The target was a transglycosylase SLT domain-containing protein: MSLDLAQLRDLVVVPTLSNLGMYSLAAEQLVMGTIAQESRGTYLKQLGKGPALGLIQMEPATHADIWRNFVRYTKRLTVDLRALLSAEADDVFEVCGVPDDTELITNLKYAVAMCRVHYWRKPQTLPEANNIKALGEYWKDHYNTFKGAGTVDEFINHFPYELYGIDKEQYV

The starting binder was a nanobody, numbered sequentially along its chain: QLQLVESGGGLVQAGGSMRLSCAASRNLDDYWTGWHRQAPGKQRELVANIAGLITYYADSVKGRFTISRDNTKNTVYLQMNSLKVEDTAVYYCAAWDMFSEEEYWGQGTQVTVSS

Co-folded model of the target and the binder:
Amino acid sequence: MSLDLAQLRDLVVVPTLSNLGMYSLAAEQLVMGTIAQESRGTYLKQLGKGPALGLIQMEPATHADIWRNFVRYTKRLTVDLRALLSAEADDVFEVCGVPDDTELITNLKYAVAMCRVHYWRKPQTLPEANNIKALGEYWKDHYNTFKGAGTVDEFINHFPYELYGIDKEQYV
Amino acid sequence: QLQLVESGGGLVQAGGSMRLSCAASRNLDDYWTGWHRQAPGKQRELVANIAGLITYYADSVKGRFTISRDNTKNTVYLQMNSLKVEDTAVYYCAAWDMFSEEEYWGQGTQVTVSS
């Protein structure tokens, strides 16, 4: 039994993106499509022995890179992301400059935030909302760095069309 | 209000090097900053962008240009090496507020690469 994707969208993704000041329908759809593609909303750790963590399947190295090379230089974002952390993860941040990466597994709001921030630090603007092919191309270009086998067609196939009243037959 | 002032442009021979500077009137935390250029008769194009230590380059300049930022001086640099005649353009410093998406542009500085 997987997470209810409508509940994930409404209770976690939308409020998280809104509170960060990073919300748009395109951003919501990109994050929802990424989760559906990366973990299908069903598993919290890479299957097998791979290192990727949480619904967003982020590797510890990527997580650390975002903090060390981007978030550290963005004071507002540092404050907003730290506000999402558990006390334990924030204690690790205070010592090491990067929150404990198991937070990506257990903290759904933080995982969503880090997914959005990973895209947000790219200079390319988001594709238009409801253009699932363009969203899949954007995911392939900017997120799928450790999953060389992932394809735009897979993103299109896994996208949760039912949440948006979009006809999947248009894309398959 | 963020003000950006470019300097360092001029004339250089092909194969040469040049460093552009962009002084900001305040701290650049929470801004994407970078360089764009506009050759005569062409549209303005992104050359390089930096946020924190994360950098992005146009394919046409990868390996030849380096963007960097000195937060203590509120300054963004573009080191241009192995310059080609096609790099001739007006170079603009730009910044975007990450949250409001307001854009700020410098006046531009001319770079001319002679053969």

Nothing here rests on measurement, as all structures and outcomes were computed.

The first step was F99→W in the binder's CDR3, where phenylalanine lay against target R76 and L77. The variant was predicted to bind more tightly and became the reference, the design on which further substitutions were made. Tryptophan kept R76 and exchanged L77 for target M22 and W120, suggesting that the larger ring spanned this patch better. Elsewhere, binder W32 gained contact with target P123, while binder D30 lost a hydrogen bond to the target's R76 backbone and binder M98 lost contact with target T74.

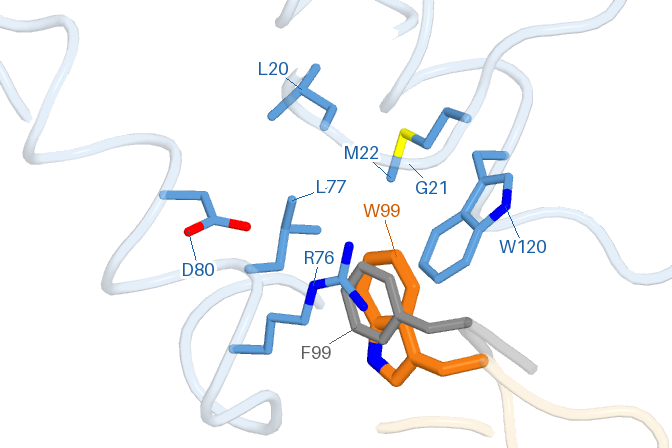
F99→W near target M22, R76, L77 and W120, with the old side chain gray, the new one orange and target residues blue. In every panel, a dashed line is a polar contact in that particular model; the discussion ignores those that don't recur across predictions.

The next step combined W32→K in CDR1 with N49→V in CDR2. W32 rested on target R121, K122 and P123, whereas N49 only grazed P123. Predicted binding was much weaker, and no reliable complex emerged. Lysine may have been a poor replacement for a broad ring beside two basic residues, although its effect was not isolated.

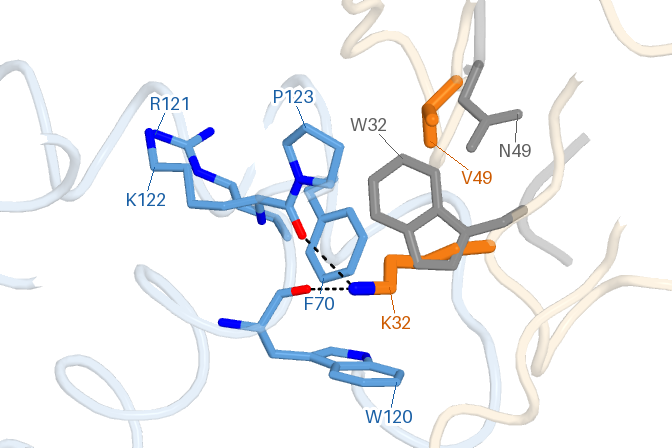
W32→K and N49→V beside target W120, R121, K122 and P123.

D29→N was then paired with W32→M, altering an aspartate that touched target Y73 and the same tryptophan. This variant was predicted to bind far more weakly and could not be placed with confidence. Flexible methionine possibly lacked the flat surface needed at position 32, but removing the charge at 29 could also have mattered.

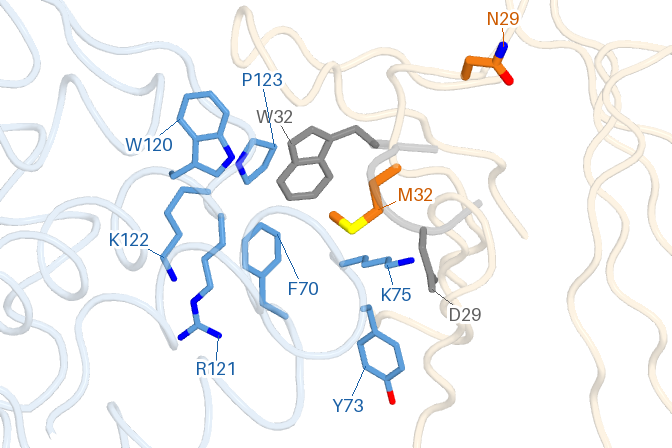
D29→N and W32→M with target Y73, K75 and W120 to P123.

G52→A added a methyl group to a CDR2 glycine that lightly brushed target N69 and Y73. The substitution was predicted to be severely damaging, leaving the binding geometry uncertain. The loop probably needed either the close approach or the unusual backbone angles that glycine allows.

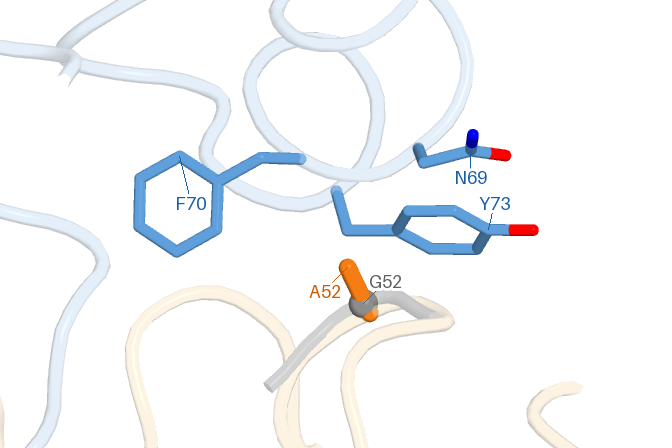
G52→A next to target N69, F70 and Y73.

In CDR3, D97→L and M98→L were made together. D97 had no consistent target partner, while M98 sat against target F70 and W120. Predicted binding weakened sharply, and no dependable structure was obtained. Branched leucine may have fitted the aromatic pair poorly, or the aspartate may have supported the loop's shape.

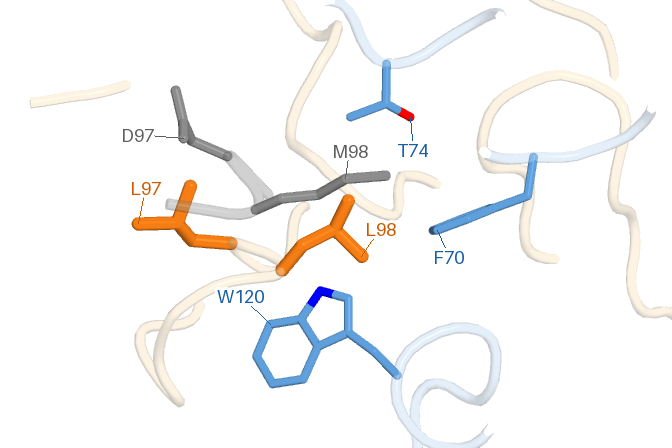
D97→L and M98→L near target F70, T74 and W120.

M98→D changed only the methionine that met target F70 and W120. It was predicted to be highly damaging, with no clear binding mode. A short, charged side chain would be costly to bury against aromatic rings, which likely explained the loss.

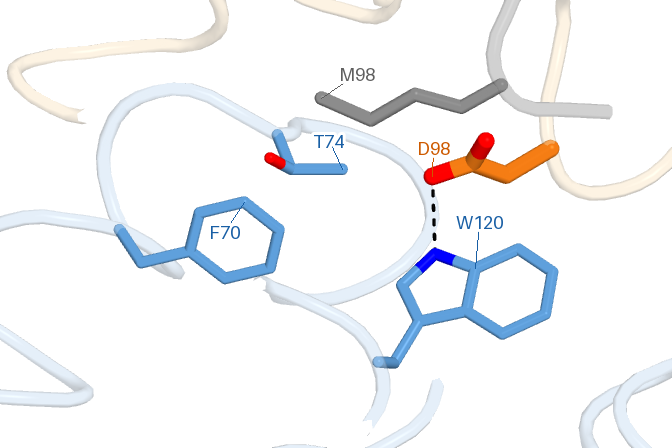
M98→D with target F70, T74 and W120.

The following step introduced G52→E and L53→K. Both original residues faced target N69 and Y73, and L53 also formed a main-chain hydrogen bond with N69. The pair was predicted to bind much more weakly, and its position on the target was unresolved. Given the alanine result, losing the glycine may have been enough.

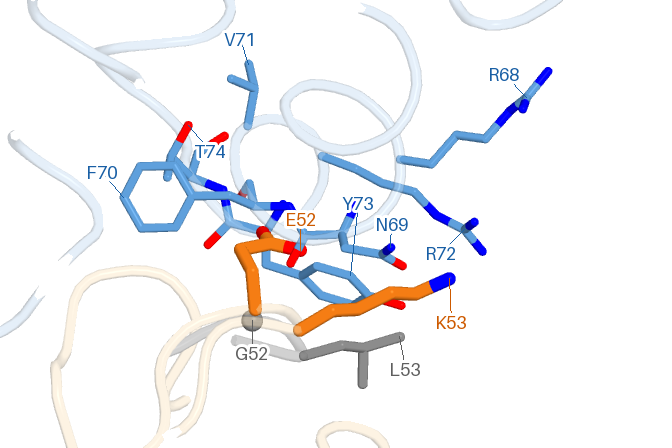
G52→E and L53→K overlaid on the reference pose, near target N69, F70 and Y73.

M98→I placed a β-branched side chain where methionine contacted target F70 and W120. Predicted binding was weaker. Isoleucine only skimmed those rings and target T74, suggesting that hydrophobicity was insufficient without methionine's reach and flexibility.

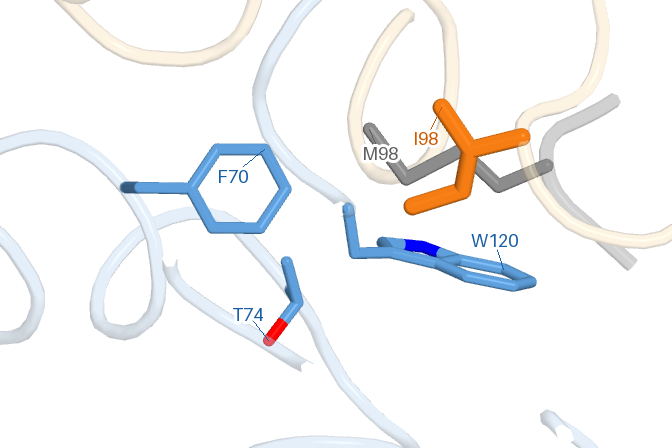
M98→I beside target F70, T74 and W120.

L53→F and I54→F made two adjacent CDR2 residues aromatic. L53 lay against target N69 and Y73, and I54 against target N69, F70 and R121. Predicted binding was much stronger, and this variant became the reference. F53 preserved the leucine's contacts, including the main-chain hydrogen bond, while F54 settled against target R121 and K122. Binder W32 gained a hydrogen bond to the target's W120 backbone, and binder N49 and Y56 gained packing with target P123 and K122, respectively. The rings plausibly offered more surface to the tyrosine and the long basic side chains, though neither substitution was tested alone.

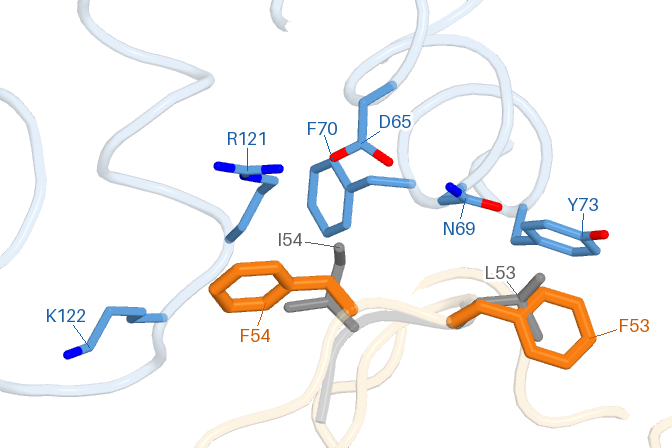
L53→F and I54→F among target N69, F70, Y73, R121 and K122.

W32→L and W99→I replaced two tryptophans with aliphatic residues. W32 was hydrogen-bonded to target W120 and touched P123, while W99 covered target M22, R76 and W120. The combination was predicted to be very damaging and yielded no trustworthy complex. Lost aromatic surface was a likely cause, and leucine's side chain could not supply the hydrogen bond.

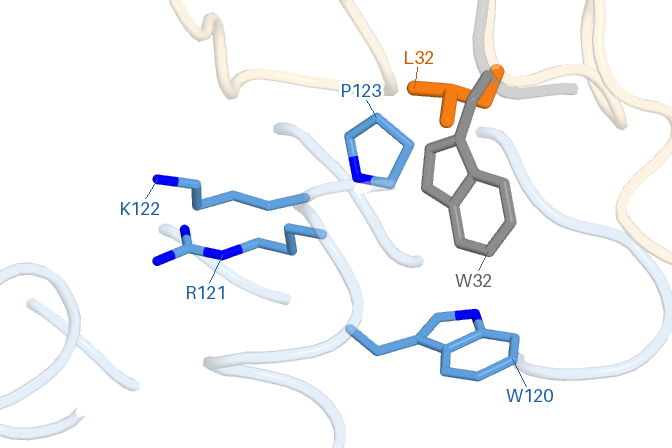
W32→L overlaid on the reference pose, beside target W120 to P123.

W32→V came next, together with F54→W. The former site contacted target W120 and P123, and the latter target R121 and K122. Predicted binding fell steeply, and the interface could not be modelled reliably. This matched the other variants lacking W32, so it revealed little about tryptophan at 54.

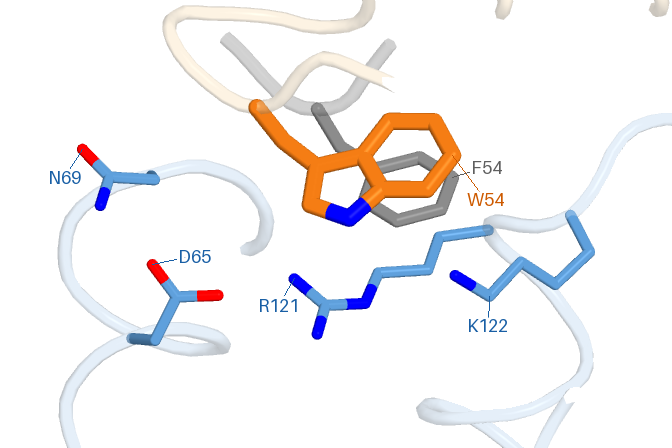
F54→W near target D65, N69, R121 and K122.

Y56→G in CDR2 was combined with W96→L in CDR3. Y56 touched target K122 and Q124 and hydrogen-bonded to the latter, whereas W96 had no persistent target contact. The variant was predicted to bind more tightly, and both substitutions entered the reference. G56 made no stable contact, and L96 only just reached target P123. These contacts did not explain the gain.

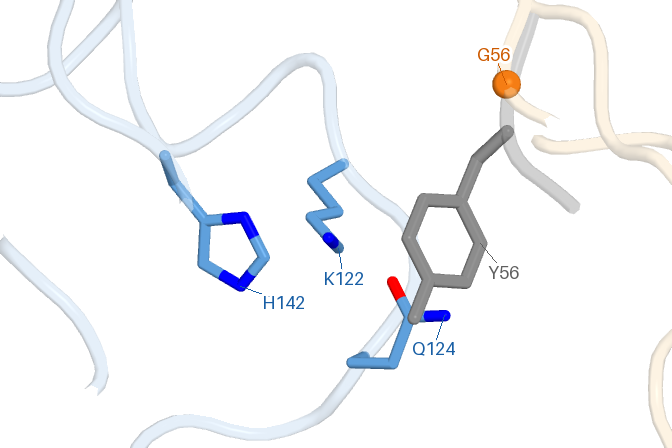
Y56→G with target K122, Q124 and H142.

M98→L and W99→F altered neighbouring residues that shared target W120, with M98 also touching target F70 and W99 target R76. Much weaker binding was predicted, without a well-defined complex. Phenylalanine had already been the less favorable residue at 99, and leucine may have compounded the loss.

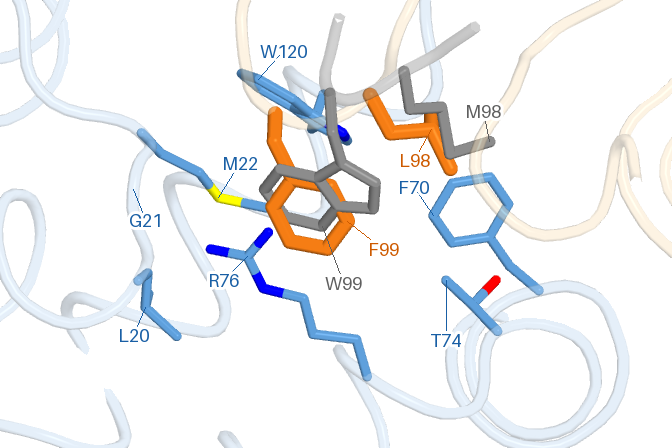
M98→L and W99→F near target M22, F70, R76 and W120.

Another step introduced D30→M and N49→M. D30 touched target T74 and hydrogen-bonded to the backbone at target Y73 and K75, while N49 rested on target P123. The pair was predicted to be strongly damaging, and the binder's placement was uncertain. Methionine probably could not reproduce the aspartate's polar interactions, although position 49 may have contributed.

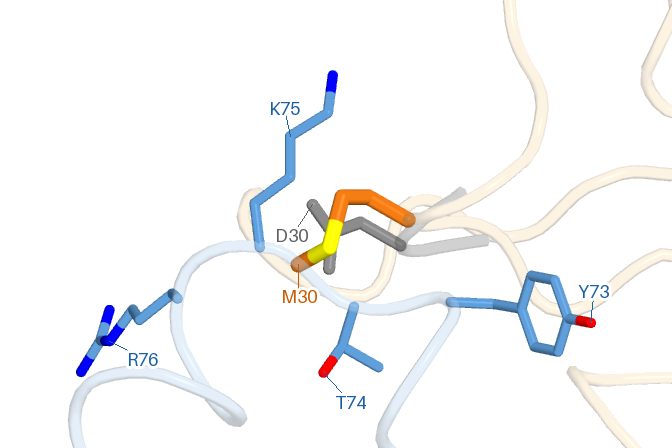
D30→M overlaid on the reference pose, beside target Y73 to R76.

F53→W and F54→V enlarged the ring facing target N69 and Y73 and removed the one facing target R121 and K122. This design was predicted to bind more weakly. W53 kept the earlier contacts and added a hydrogen bond to Y73, and V54 touched target F70, R121 and K122. Target K122 gained a hydrogen bond with the backbone of binder T55 but lost contact with binder W32. The added contacts gave no clear account of the decline, though valine's smaller surface was a possible cause.

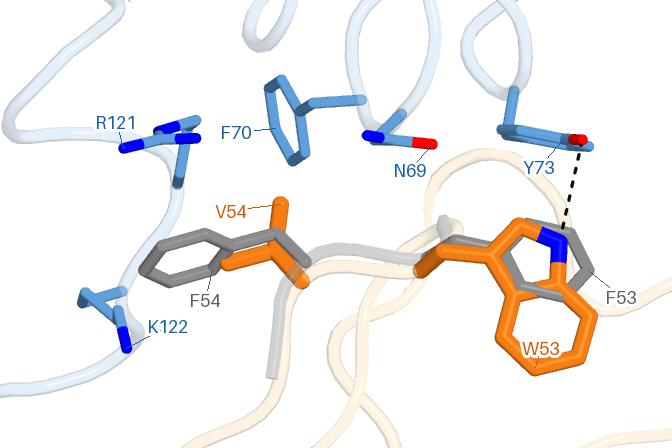
F53→W and F54→V among target N69, F70, Y73, R121 and K122.

N49→K, at the contact with target P123, was paired with M98→L, at the contact with target F70 and W120. Predicted binding was far weaker, and no convincing arrangement was found. Lysine may have been repelled by the nearby basic residues, but every variant carrying L98 had fared similarly.

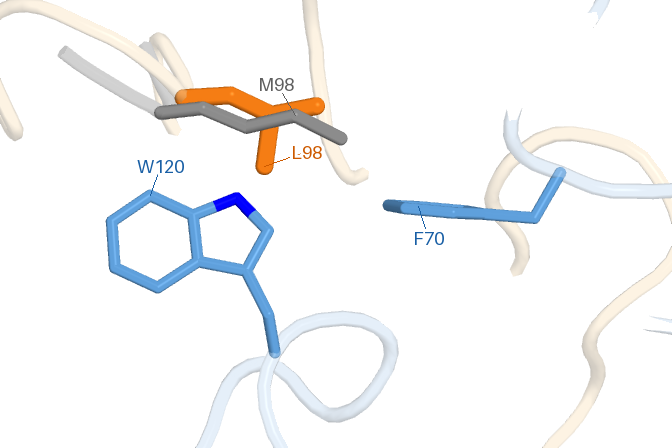
M98→L overlaid on the reference pose, with target F70 and W120.

F53→T and W99→K put polar side chains in place of rings that lay against target N69 and Y73, and target R76 and W120, respectively. The variant was predicted to bind much more weakly, with no settled orientation. Both sites presumably lost packing, and lysine would have brought positive charge close to R76.

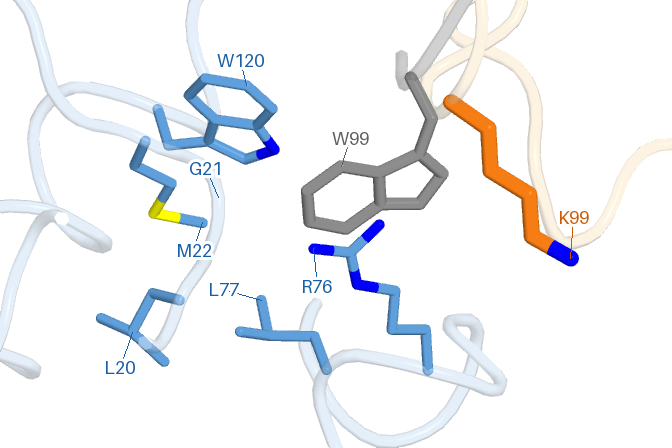
W99→K overlaid on the reference pose, near target M22, R76 and W120.

A51→K and F53→I changed an alanine touching target F70 and the ring beside target N69 and Y73. Together they were predicted to be severely damaging, and the modelled complex was unreliable. Lysine may have been too large for the alanine's space, although its effect could not be separated from the loss of the ring.

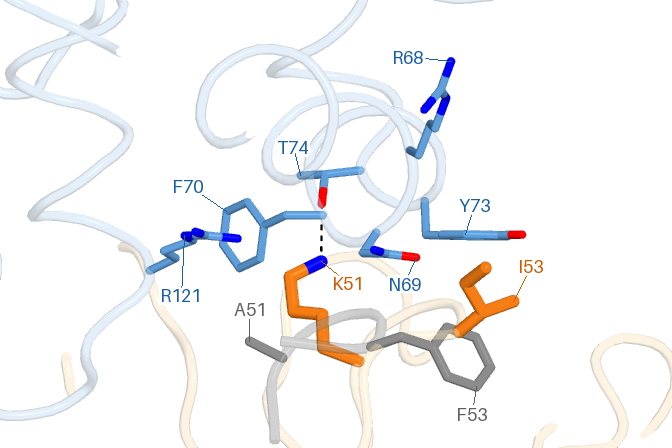
A51→K and F53→I beside target N69, F70 and Y73.

The best design overall carried F99→W, L53→F, I54→F, Y56→G and W96→L, and was predicted to bind far more tightly than the start, with a confidently modelled interface. Its sequence was: QLQLVESGGGLVQAGGSMRLSCAASRNLDDYWTGWHRQAPGKQRELVANIAGFFTGYADSVKGRFTISRDNTKNTVYLQMNSLKVEDTAVYYCAALDMWSEEEYWGQGTQVTVSS

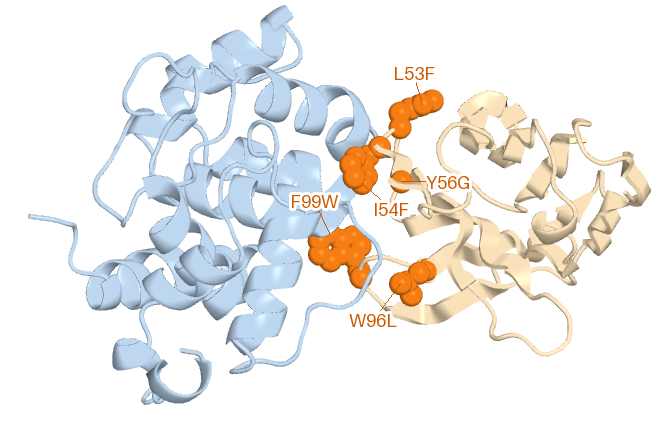
The final complex, with the target pale blue, the binder pale orange and side chains that differ from the start as orange spheres.

Against this target, the predictions favored broad aromatic side chains on the binder: W99 against target R76 and W120, F53 against target N69 and Y73, and F54 against target R121 and K122. They also favored keeping binder W32, which finally hydrogen-bonded to the backbone of target W120 and R121, although it was never changed alone. Single substitutions supported glycine at 52 and flexible methionine at 98, the latter reaching target F70 and W120. Paired substitutions gave less direct support for polar D30 and N49 and small A51 on the binder, whereas its Y56 and W96 were jointly dispensable. The predictions argued against adding a side chain at 52, placing a branched or charged residue at 98, shrinking the interface rings, or introducing lysine against this already basic surface.